The starting design is a nanobody modelled against the core-binding (CB) domain-containing protein of Heliorestis acidaminivorans. All structures and binding effects described here are computed, and none has been measured.

Target sequence: MKKLSVTYDSWESAMEDFLFQKESENLRPRTIEDYRSHISRFFRNHPEAFSGSKQALTTAVKEHFSGTKSNNYFNGKLRTLSPFFRWLHSQGVIPCNPLENIKGKKQTNRIVELSTETLKELLQ

Starting nanobody sequence: QVQLQESGGGSVQAGGSLTLSCAASGYTNRLLLMGWFRQAPGKENEGVAAIVRRSGVTTYADSVKGRFTISRDNAKDTVYLRMNSLKPEDTAIYYCASTNRLVFDWDDIDYWGQGTQVTVSS

This is the structural model for those sequences.
Amino acid sequence: MKKLSVTYDSWESAMEDFLFQKESENLRPRTIEDYRSHISRFFRNHPEAFSGSKQALTTAVKEHFSGTKSNNYFNGKLRTLSPFFRWLHSQGVIPCNPLENIKGKKQTNRIVELSTETLKELLQ
Amino acid sequence: QVQLQESGGGSVQAGGSLTLSCAASGYTNRLLLMGWFRQAPGKENEGVAAIVRRSGVTTYADSVKGRFTISRDNAKDTVYLRMNSLKPEDTAIYYCASTNRLVFDWDDIDYWGQGTQVTVSS
């Protein structure tokens, strides 16, 4: 074997290496903290997902996303976790990209309907 | 551009020690993995050791585990290879290398040093 591969004992080390790479892309400090916050929350709630089987990883991801009621929060998780899992998979650290086919949810805008009375006043 | 400069090679008797240094200069903020390959005359190249600069996670070839230690000083953008208990079969040209991947593969390296000779006499 002419090549060496890195293996991680902890998700924290992998996250810090990922964030180091992301810092080189001129991202804002707030964006880096968003990555750190979402990645940390996922693995603190699902610690076995990092070193577990493909099924353990995919189950943890499904559980993490299934309870999210806010579309904005869902999309925030997806925006941060998806690049991390893609990077991990591309580097051979995890057995699959568990978010590869997950799409963002449509953001629900609050629509304020003007009352008939308000419309009559404006048209006056 | 990144430039890698090795130093610390030389001749030593078997059982001795040497420390190699590799200093990176230029646009170094994307250098994820740094380490050494070696190549002896008539032999295939071999990855020796590598370290992830941010986290400090290391990997070693089986042939050097327990004898070689890789470390880094990120303030100087430098990695070190401390080679102890050297054997004649460690004789080779040692090349510093870096990549933005977590696999240290001779065929997929982004930047190479010029090489430094290590000679271990019986």
């Amino acid at each position: 074997m002419k090549k060496l591969s890195v293996t991680y004992d902890s998700w924290e080390s992998a996250m810090e290496d990922f964030l180091f790479q992301k810092e080189s892309e001129n991202l804002r400090p707030r964006t880096i903290e968003d990555y750190r916050s979402h990645i940390s929350r996922f693995f603190r709630n699902h610690p076995e997902a990092f070193s577990g089987s493909k099924q353990a990883l995919t189950t943890a991801v499904k559980e993490h996303f299934s309870g999210t009621k806010s579309n904005n929060y869902f999309n925030g998780k997806l925006r941060t976790l998806s690049p991390f899992f893609r990077w991990l998979h591309s580097q051979g650290v995890i057995p699959c990209n568990p978010l590869e086919n997950i799409k963002g949810k449509k953001q629900t805008n609050r629509i304020v309907e003007l009352s008939t009375e308000t419309l009559k006043e404006l048209l006056q | 551009q990144v430039q890698l400069q090795e130093s610390g090679g030389g001749s030593v008797q078997a059982g001795g020690s040497l420390t190699l240094s590799c200093a990176a200069s230029g646009y170094t903020n994307r250098l994820l993995l740094m380490g050494w390959f070696r190549q002896a005359p008539g032999k295939e190249n071999e990855g020796v050791a590598a370290i992830v600069r941010r986290s400090g996670v290391t990997t070693y070839a089986d042939s050097v585990k327990g004898r070689f230690t890789i470390s880094r000083d990120n303030a100087k953008d430098t990695v070190y290879l401390r080679m102890n208990s050297l054997k004649p079969e460690d004789t080779a040209i040692y090349y510093c290398a870096s990549t933005n991947r977590l696999v240290f593969d001779w065929d997929d390296i982004d930047y190479w040093g010029q090489g430094t000779q290590v000679t271990v006499s019986s």

Residues are numbered sequentially along each chain, not by an antibody scheme. The binder's CDR3 runs beside the target's N-terminal strand, with backbone hydrogen bonds from Leu102 to target Val6 and from Phe104 to target Leu4. CDR2 spans that segment and the helix bearing target Glu16, Asp17 and Phe20, while Leu32 and Leu33 of CDR1 rest against target Gln21 and Val6, respectively. This design is the first running best.

## Glycine at 30

What does p.Arg30Gly do in CDR1? Predicted binding is essentially unchanged. The arginine only grazes target Gln21 and Ser24, and glycine keeps a faint contact with Gln21, so there seems little to lose. The edit is not kept.

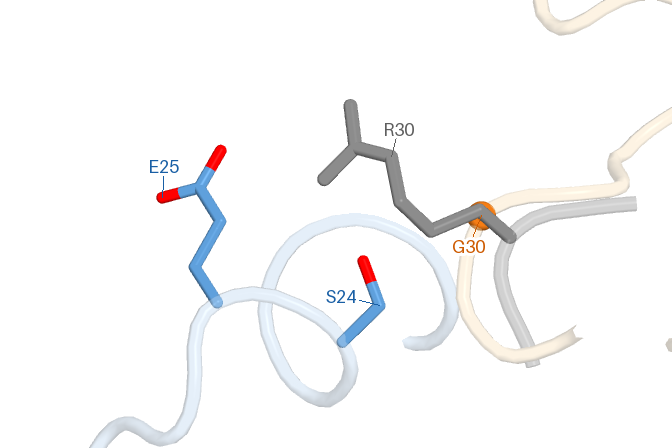
The p.Arg30Gly edit near target Ser24 and Glu25, with the old side chain gray, the new one orange and target residues blue. Only one of the repeated predictions is pictured each time, with dashes for its possible hydrogen bonds; the text follows the consensus of the predictions, so the two can differ.

## Serine at 57

How does p.Val57Ser in CDR2 fare? It is inferior by the score and is dropped. Valine lies against target Val6 and Tyr8, whereas the serine design cannot be placed reliably on the target. A small polar side chain probably covers this hydrophobic patch poorly.

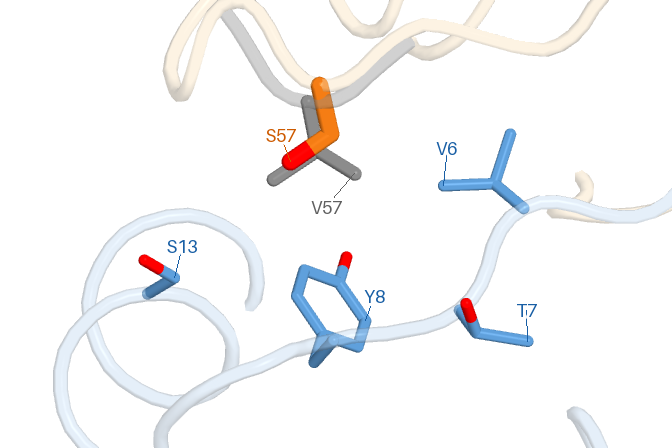
The p.Val57Ser edit with target Val6, Thr7, Tyr8 and Ser13.

## Valine at 31

Does p.Leu31Val in CDR1 matter? Predicted binding stays about the same, as does the running best. Both side chains merely brush target Phe20, which may explain why shortening this one has so little effect.

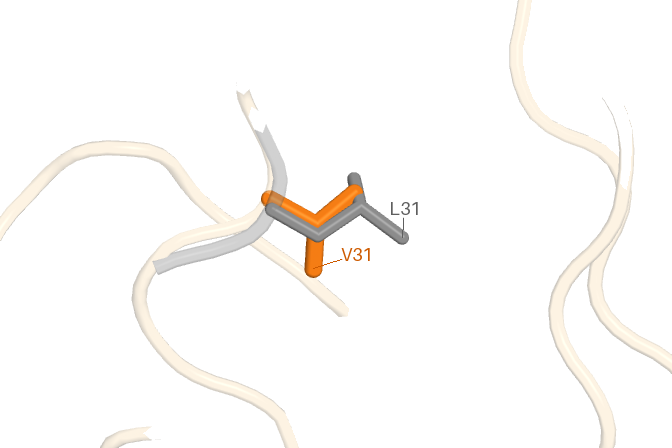
The p.Leu31Val edit, with no target residue close enough to draw.

## Histidine at 55

What follows from p.Ser55His in CDR2? The edit is computed to be unfavorable and is discarded. Serine hydrogen-bonds to target Asp17 through both its backbone and its hydroxyl. Histidine yields no dependable model of the complex, perhaps because its ring cannot fit that close arrangement.

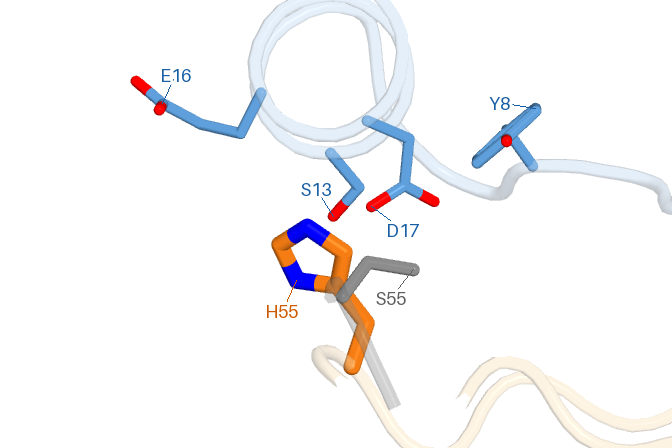
The p.Ser55His edit with target Tyr8, Ser13, Glu16 and Asp17.

## Aspartate at 30

What if the charge is reversed with p.Arg30Asp? The design is about level with the running best, which stays. Aspartate skims target Gln21 and Ser24 just as arginine does. Positive, neutral and negative residues have now fared alike, suggesting that charge matters little here.

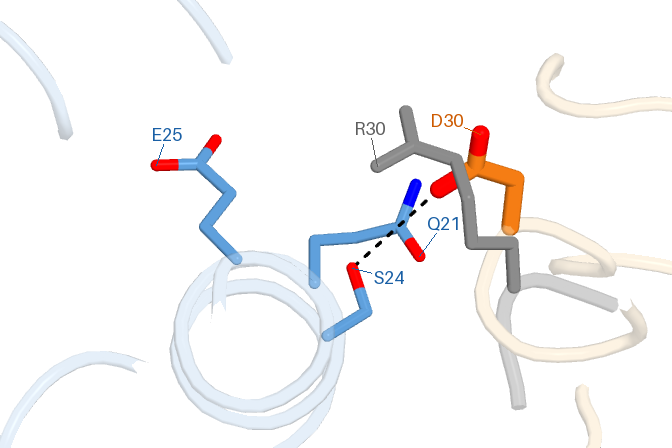
The p.Arg30Asp edit with target Gln21, Ser24 and Glu25.

## Proline at 27

How does CDR1 take p.Tyr27Pro? The edit is computed to be neutral and is not adopted. Neither residue touches the target consistently, and the loop apparently tolerates proline's restricted backbone.

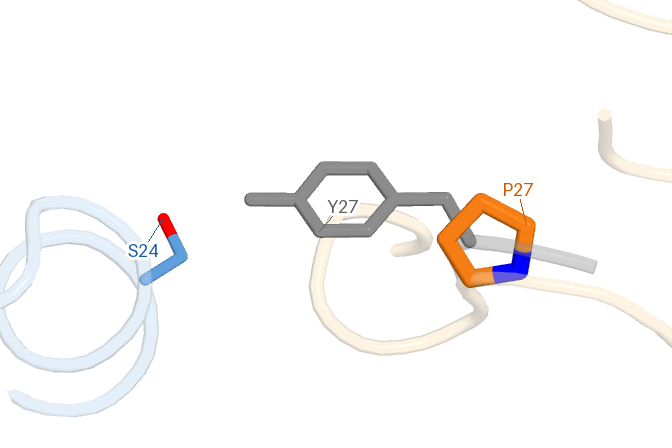
The p.Tyr27Pro edit near target Ser24.

## Methionine at 29

What comes of p.Asn29Met, also in CDR1? Predicted binding hardly moves, so the starting design remains the running best. Asparagine has glancing contacts with target Phe20 and Ser24, and methionine only with Phe20. Binder Trp106 newly meets target Met1, without evident benefit.

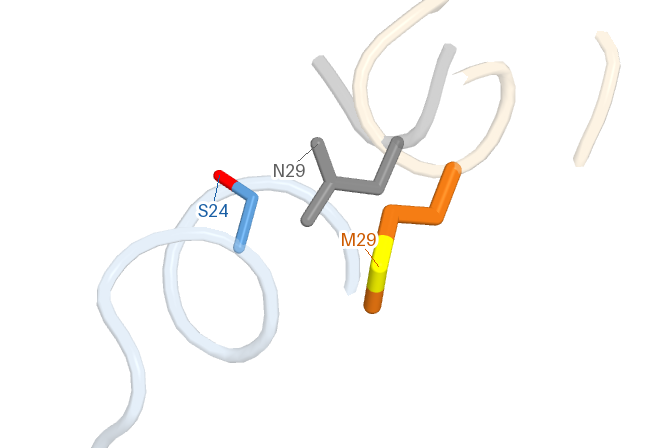
The p.Asn29Met edit near target Ser24.

## Alanine at 52

What is the effect of p.Val52Ala in CDR2? The design is far superior by the score and becomes the running best. Valine sits against target Val6, while alanine gives up that contact and only grazes target Asp17. These contacts do not explain the gain, though a smaller side chain may let the loop settle more comfortably.

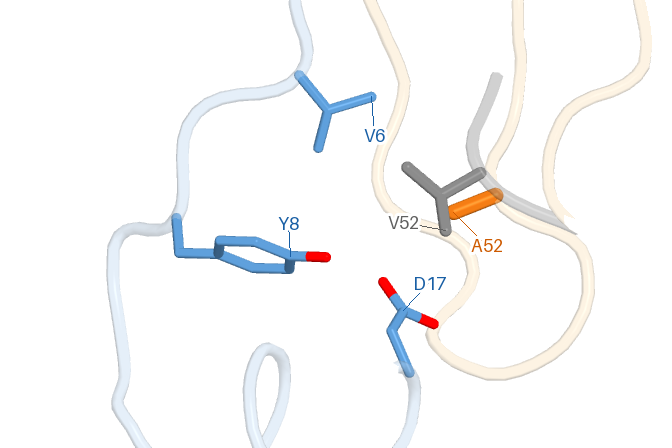
The p.Val52Ala edit with target Val6, Tyr8 and Asp17.

## Isoleucine at 54

With Ala52 in place, how does p.Arg54Ile in CDR2 compare? Predicted binding is about unchanged, and the edit is left behind. Arginine lies along target Glu16 and Phe20 and forms salt bridges with Glu16 and Glu23, but also approaches the target's positively charged Arg36. Isoleucine keeps the packing while shedding both attraction and repulsion, which may roughly cancel. Binder Asn45 and Trp106 also pick up target Met1.

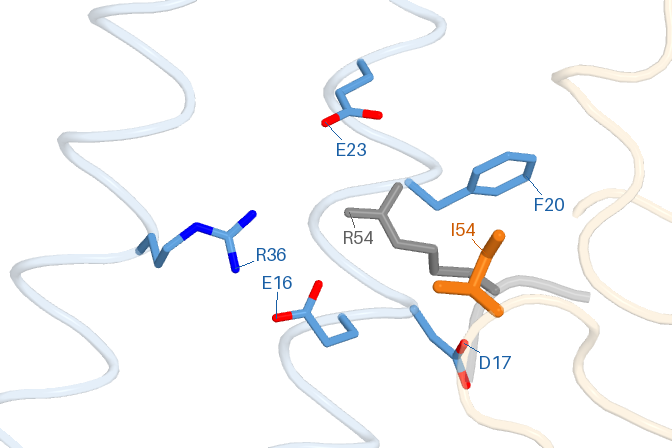
The p.Arg54Ile edit with target Glu16, Asp17, Phe20, Glu23 and Arg36.

## Asparagine at 54

And p.Arg54Asn at the same position? Predicted binding is reduced, so Arg54 stays. Asparagine keeps the contact with target Phe20 and hydrogen-bonds to the backbone of target Glu16, but loses the salt bridges and the packing against Glu16. Since isoleucine manages without salt bridges, the cost may lie in holding a short polar amide against this surface.

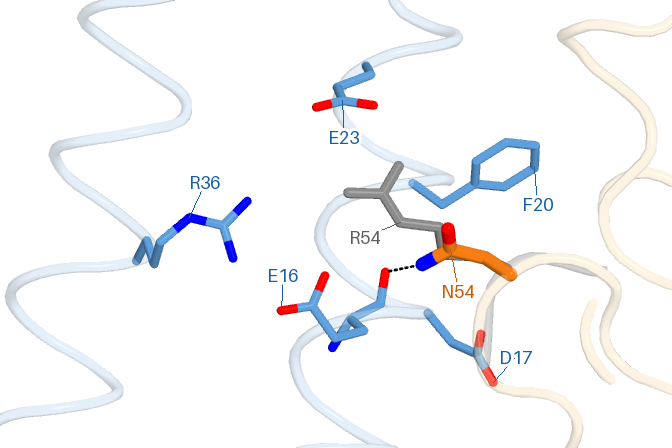
The p.Arg54Asn edit with target Glu16, Asp17, Phe20, Glu23 and Arg36.

## Leucine at 104

What happens in CDR3 with p.Phe104Leu? The edit is computed to be favorable and joins Ala52 in the running best. Leucine preserves the backbone pairing with target Leu4 but lacks the ring's packing against it. Next door, binder Asp105 gains a salt bridge to target Lys3, so the smaller side chain may help the neighboring residues align.

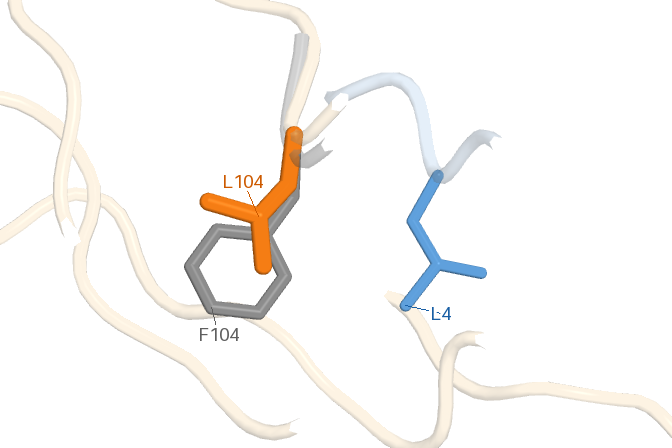
The p.Phe104Leu edit with target Leu4.

## Valine at 104

Where does p.Leu104Val lead? Predicted binding is sharply reduced, and Leu104 is retained. The backbone bond to target Leu4 survives, but binder Asp105 loses its salt bridge to target Lys3, and binder Trp106 loses its contact with target Lys2. Valine is shorter than leucine or phenylalanine and branches next to the backbone, and either feature might unsettle this stretch of CDR3.

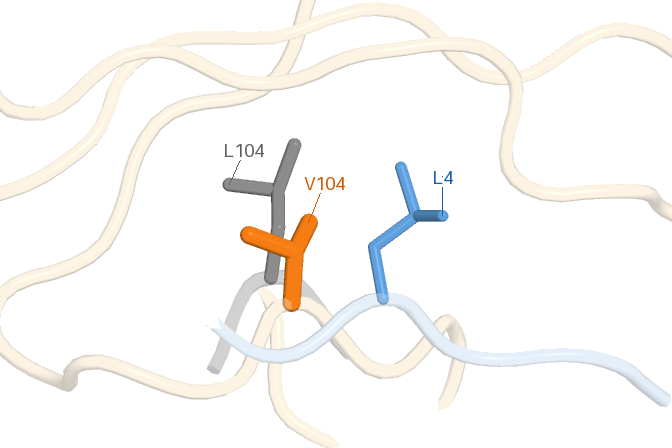
The p.Leu104Val edit with target Leu4.

## Glycine at 54

How does p.Arg54Gly perform? Predicted binding is greatly improved, and the running best now carries Ala52, Gly54 and Leu104. All of arginine's side-chain contacts vanish, and the glycine backbone hydrogen-bonds to target Asp17. Binder Ala50 now meets target Leu4, binder Arg53 leans on target Phe20, and the backbone of binder Asn100 bonds to target Gln91. Meanwhile, binder Val57 parts from target Tyr8 and binder Leu102 from target Trp87.

Relief from target Arg36 is unlikely to be the whole reason, because isoleucine and asparagine also remove the charge. More plausibly, glycine permits a loop shape that the other three residues do not.

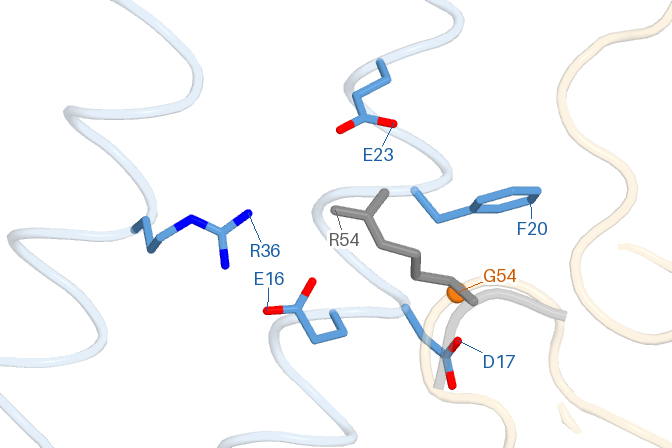
The p.Arg54Gly edit with target Glu16, Asp17, Phe20, Glu23 and Arg36.

## Alanine at 103

What does p.Val103Ala change in CDR3? The design is neither superior nor inferior by the score, so valine stays. Alanine keeps valine's contact with target Lys3 and adds target Ser5, while binder Asn100 gains a hydrogen bond to target Gln21. Losing the contact of binder Ala50 with target Leu4 and the salt bridge of binder Asp105 with target Lys3 may offset those gains.

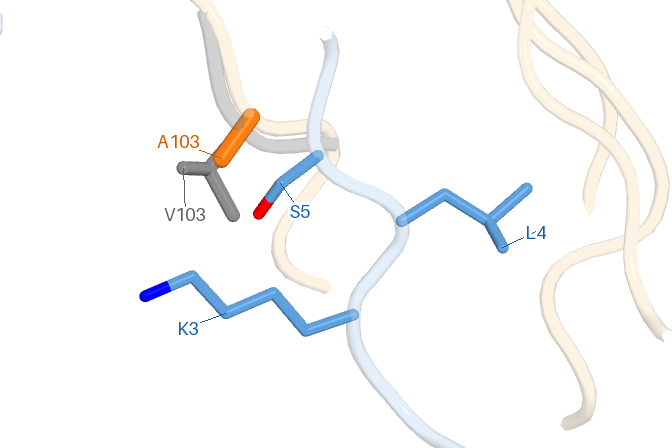
The p.Val103Ala edit with target Lys3, Leu4 and Ser5.

## Threonine at 103

Does p.Val103Thr behave differently? Predicted binding is again about unchanged, and the edit is not carried forward. Threonine, shaped much like valine, still rests on target Lys3 and adds a hydrogen bond to target Ser5. That bond may only repay the cost of taking a hydroxyl out of water.

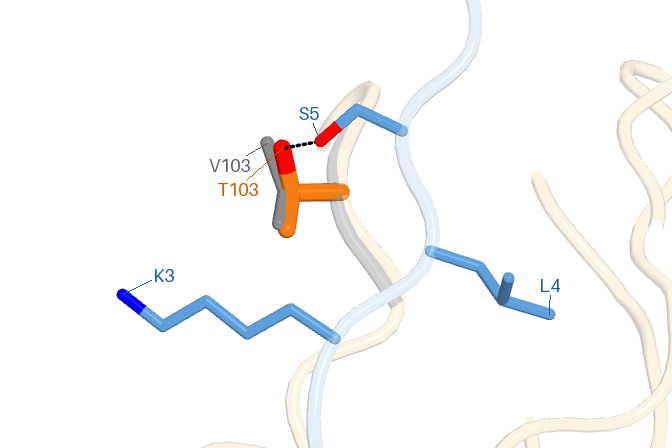
The p.Val103Thr edit with target Lys3, Leu4 and Ser5.

## Isoleucine at 32

What results from p.Leu32Ile in CDR1? The edit is computed to be roughly neutral, so leucine remains. Leucine now contacts target Asp17 and Gln21, and isoleucine trades Asp17 for Trp87. Binder Asn45, Leu102 and Leu104 gain contacts with target Met1, Trp87 and Leu4, respectively. In exchange, binder Leu33 leaves target Val6, binder Phe37 leaves target Lys2, and binder Gly47 loses its backbone bond to target Met1. The shifts appear to balance.

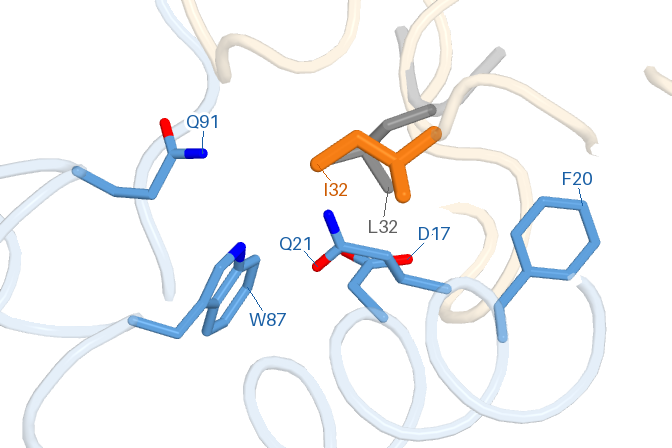
The p.Leu32Ile edit with target Asp17, Phe20, Gln21, Trp87 and Gln91.

## What the target wants

The best design overall combines p.Val52Ala, p.Arg54Gly and p.Phe104Leu. It is far superior to the start by the score, and its interface is predicted with confidence.

Final nanobody sequence: QVQLQESGGGSVQAGGSLTLSCAASGYTNRLLLMGWFRQAPGKENEGVAAIARGSGVTTYADSVKGRFTISRDNAKDTVYLRMNSLKPEDTAIYYCASTNRLVLDWDDIDYWGQGTQVTVSS

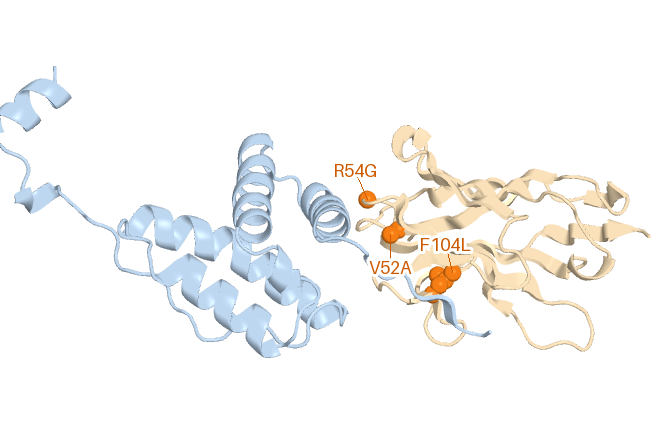
The whole final complex, with the target pale blue, the binder pale orange and the side chains that differ from the start as orange spheres.

The predictions favor a binder that pairs with the target's N-terminal segment through backbone hydrogen bonds: binder Leu102, Leu104, Trp106 and Gly47 meet target Val6, Leu4, Lys2 and Met1, respectively, and binder Thr59 bonds to the backbone of target Ser5. At binder position 104, leucine is preferred to phenylalanine and strongly to valine, with Asp105 beside it bridging to target Lys3.

In CDR2, the predictions favor small residues near target Asp17: alanine at 52, glycine at 54 and serine at 55, the last two supplying hydrogen bonds. Hydrophobic Val57 covers target Val6, and Arg53 lies against target Phe20. Binder positions 27, 29, 30, 31, 32 and 103 tolerate the edits tried, with no clear gain. The residues to avoid, by these predictions, are asparagine at 54, histidine at 55, serine at 57 and especially valine at 104.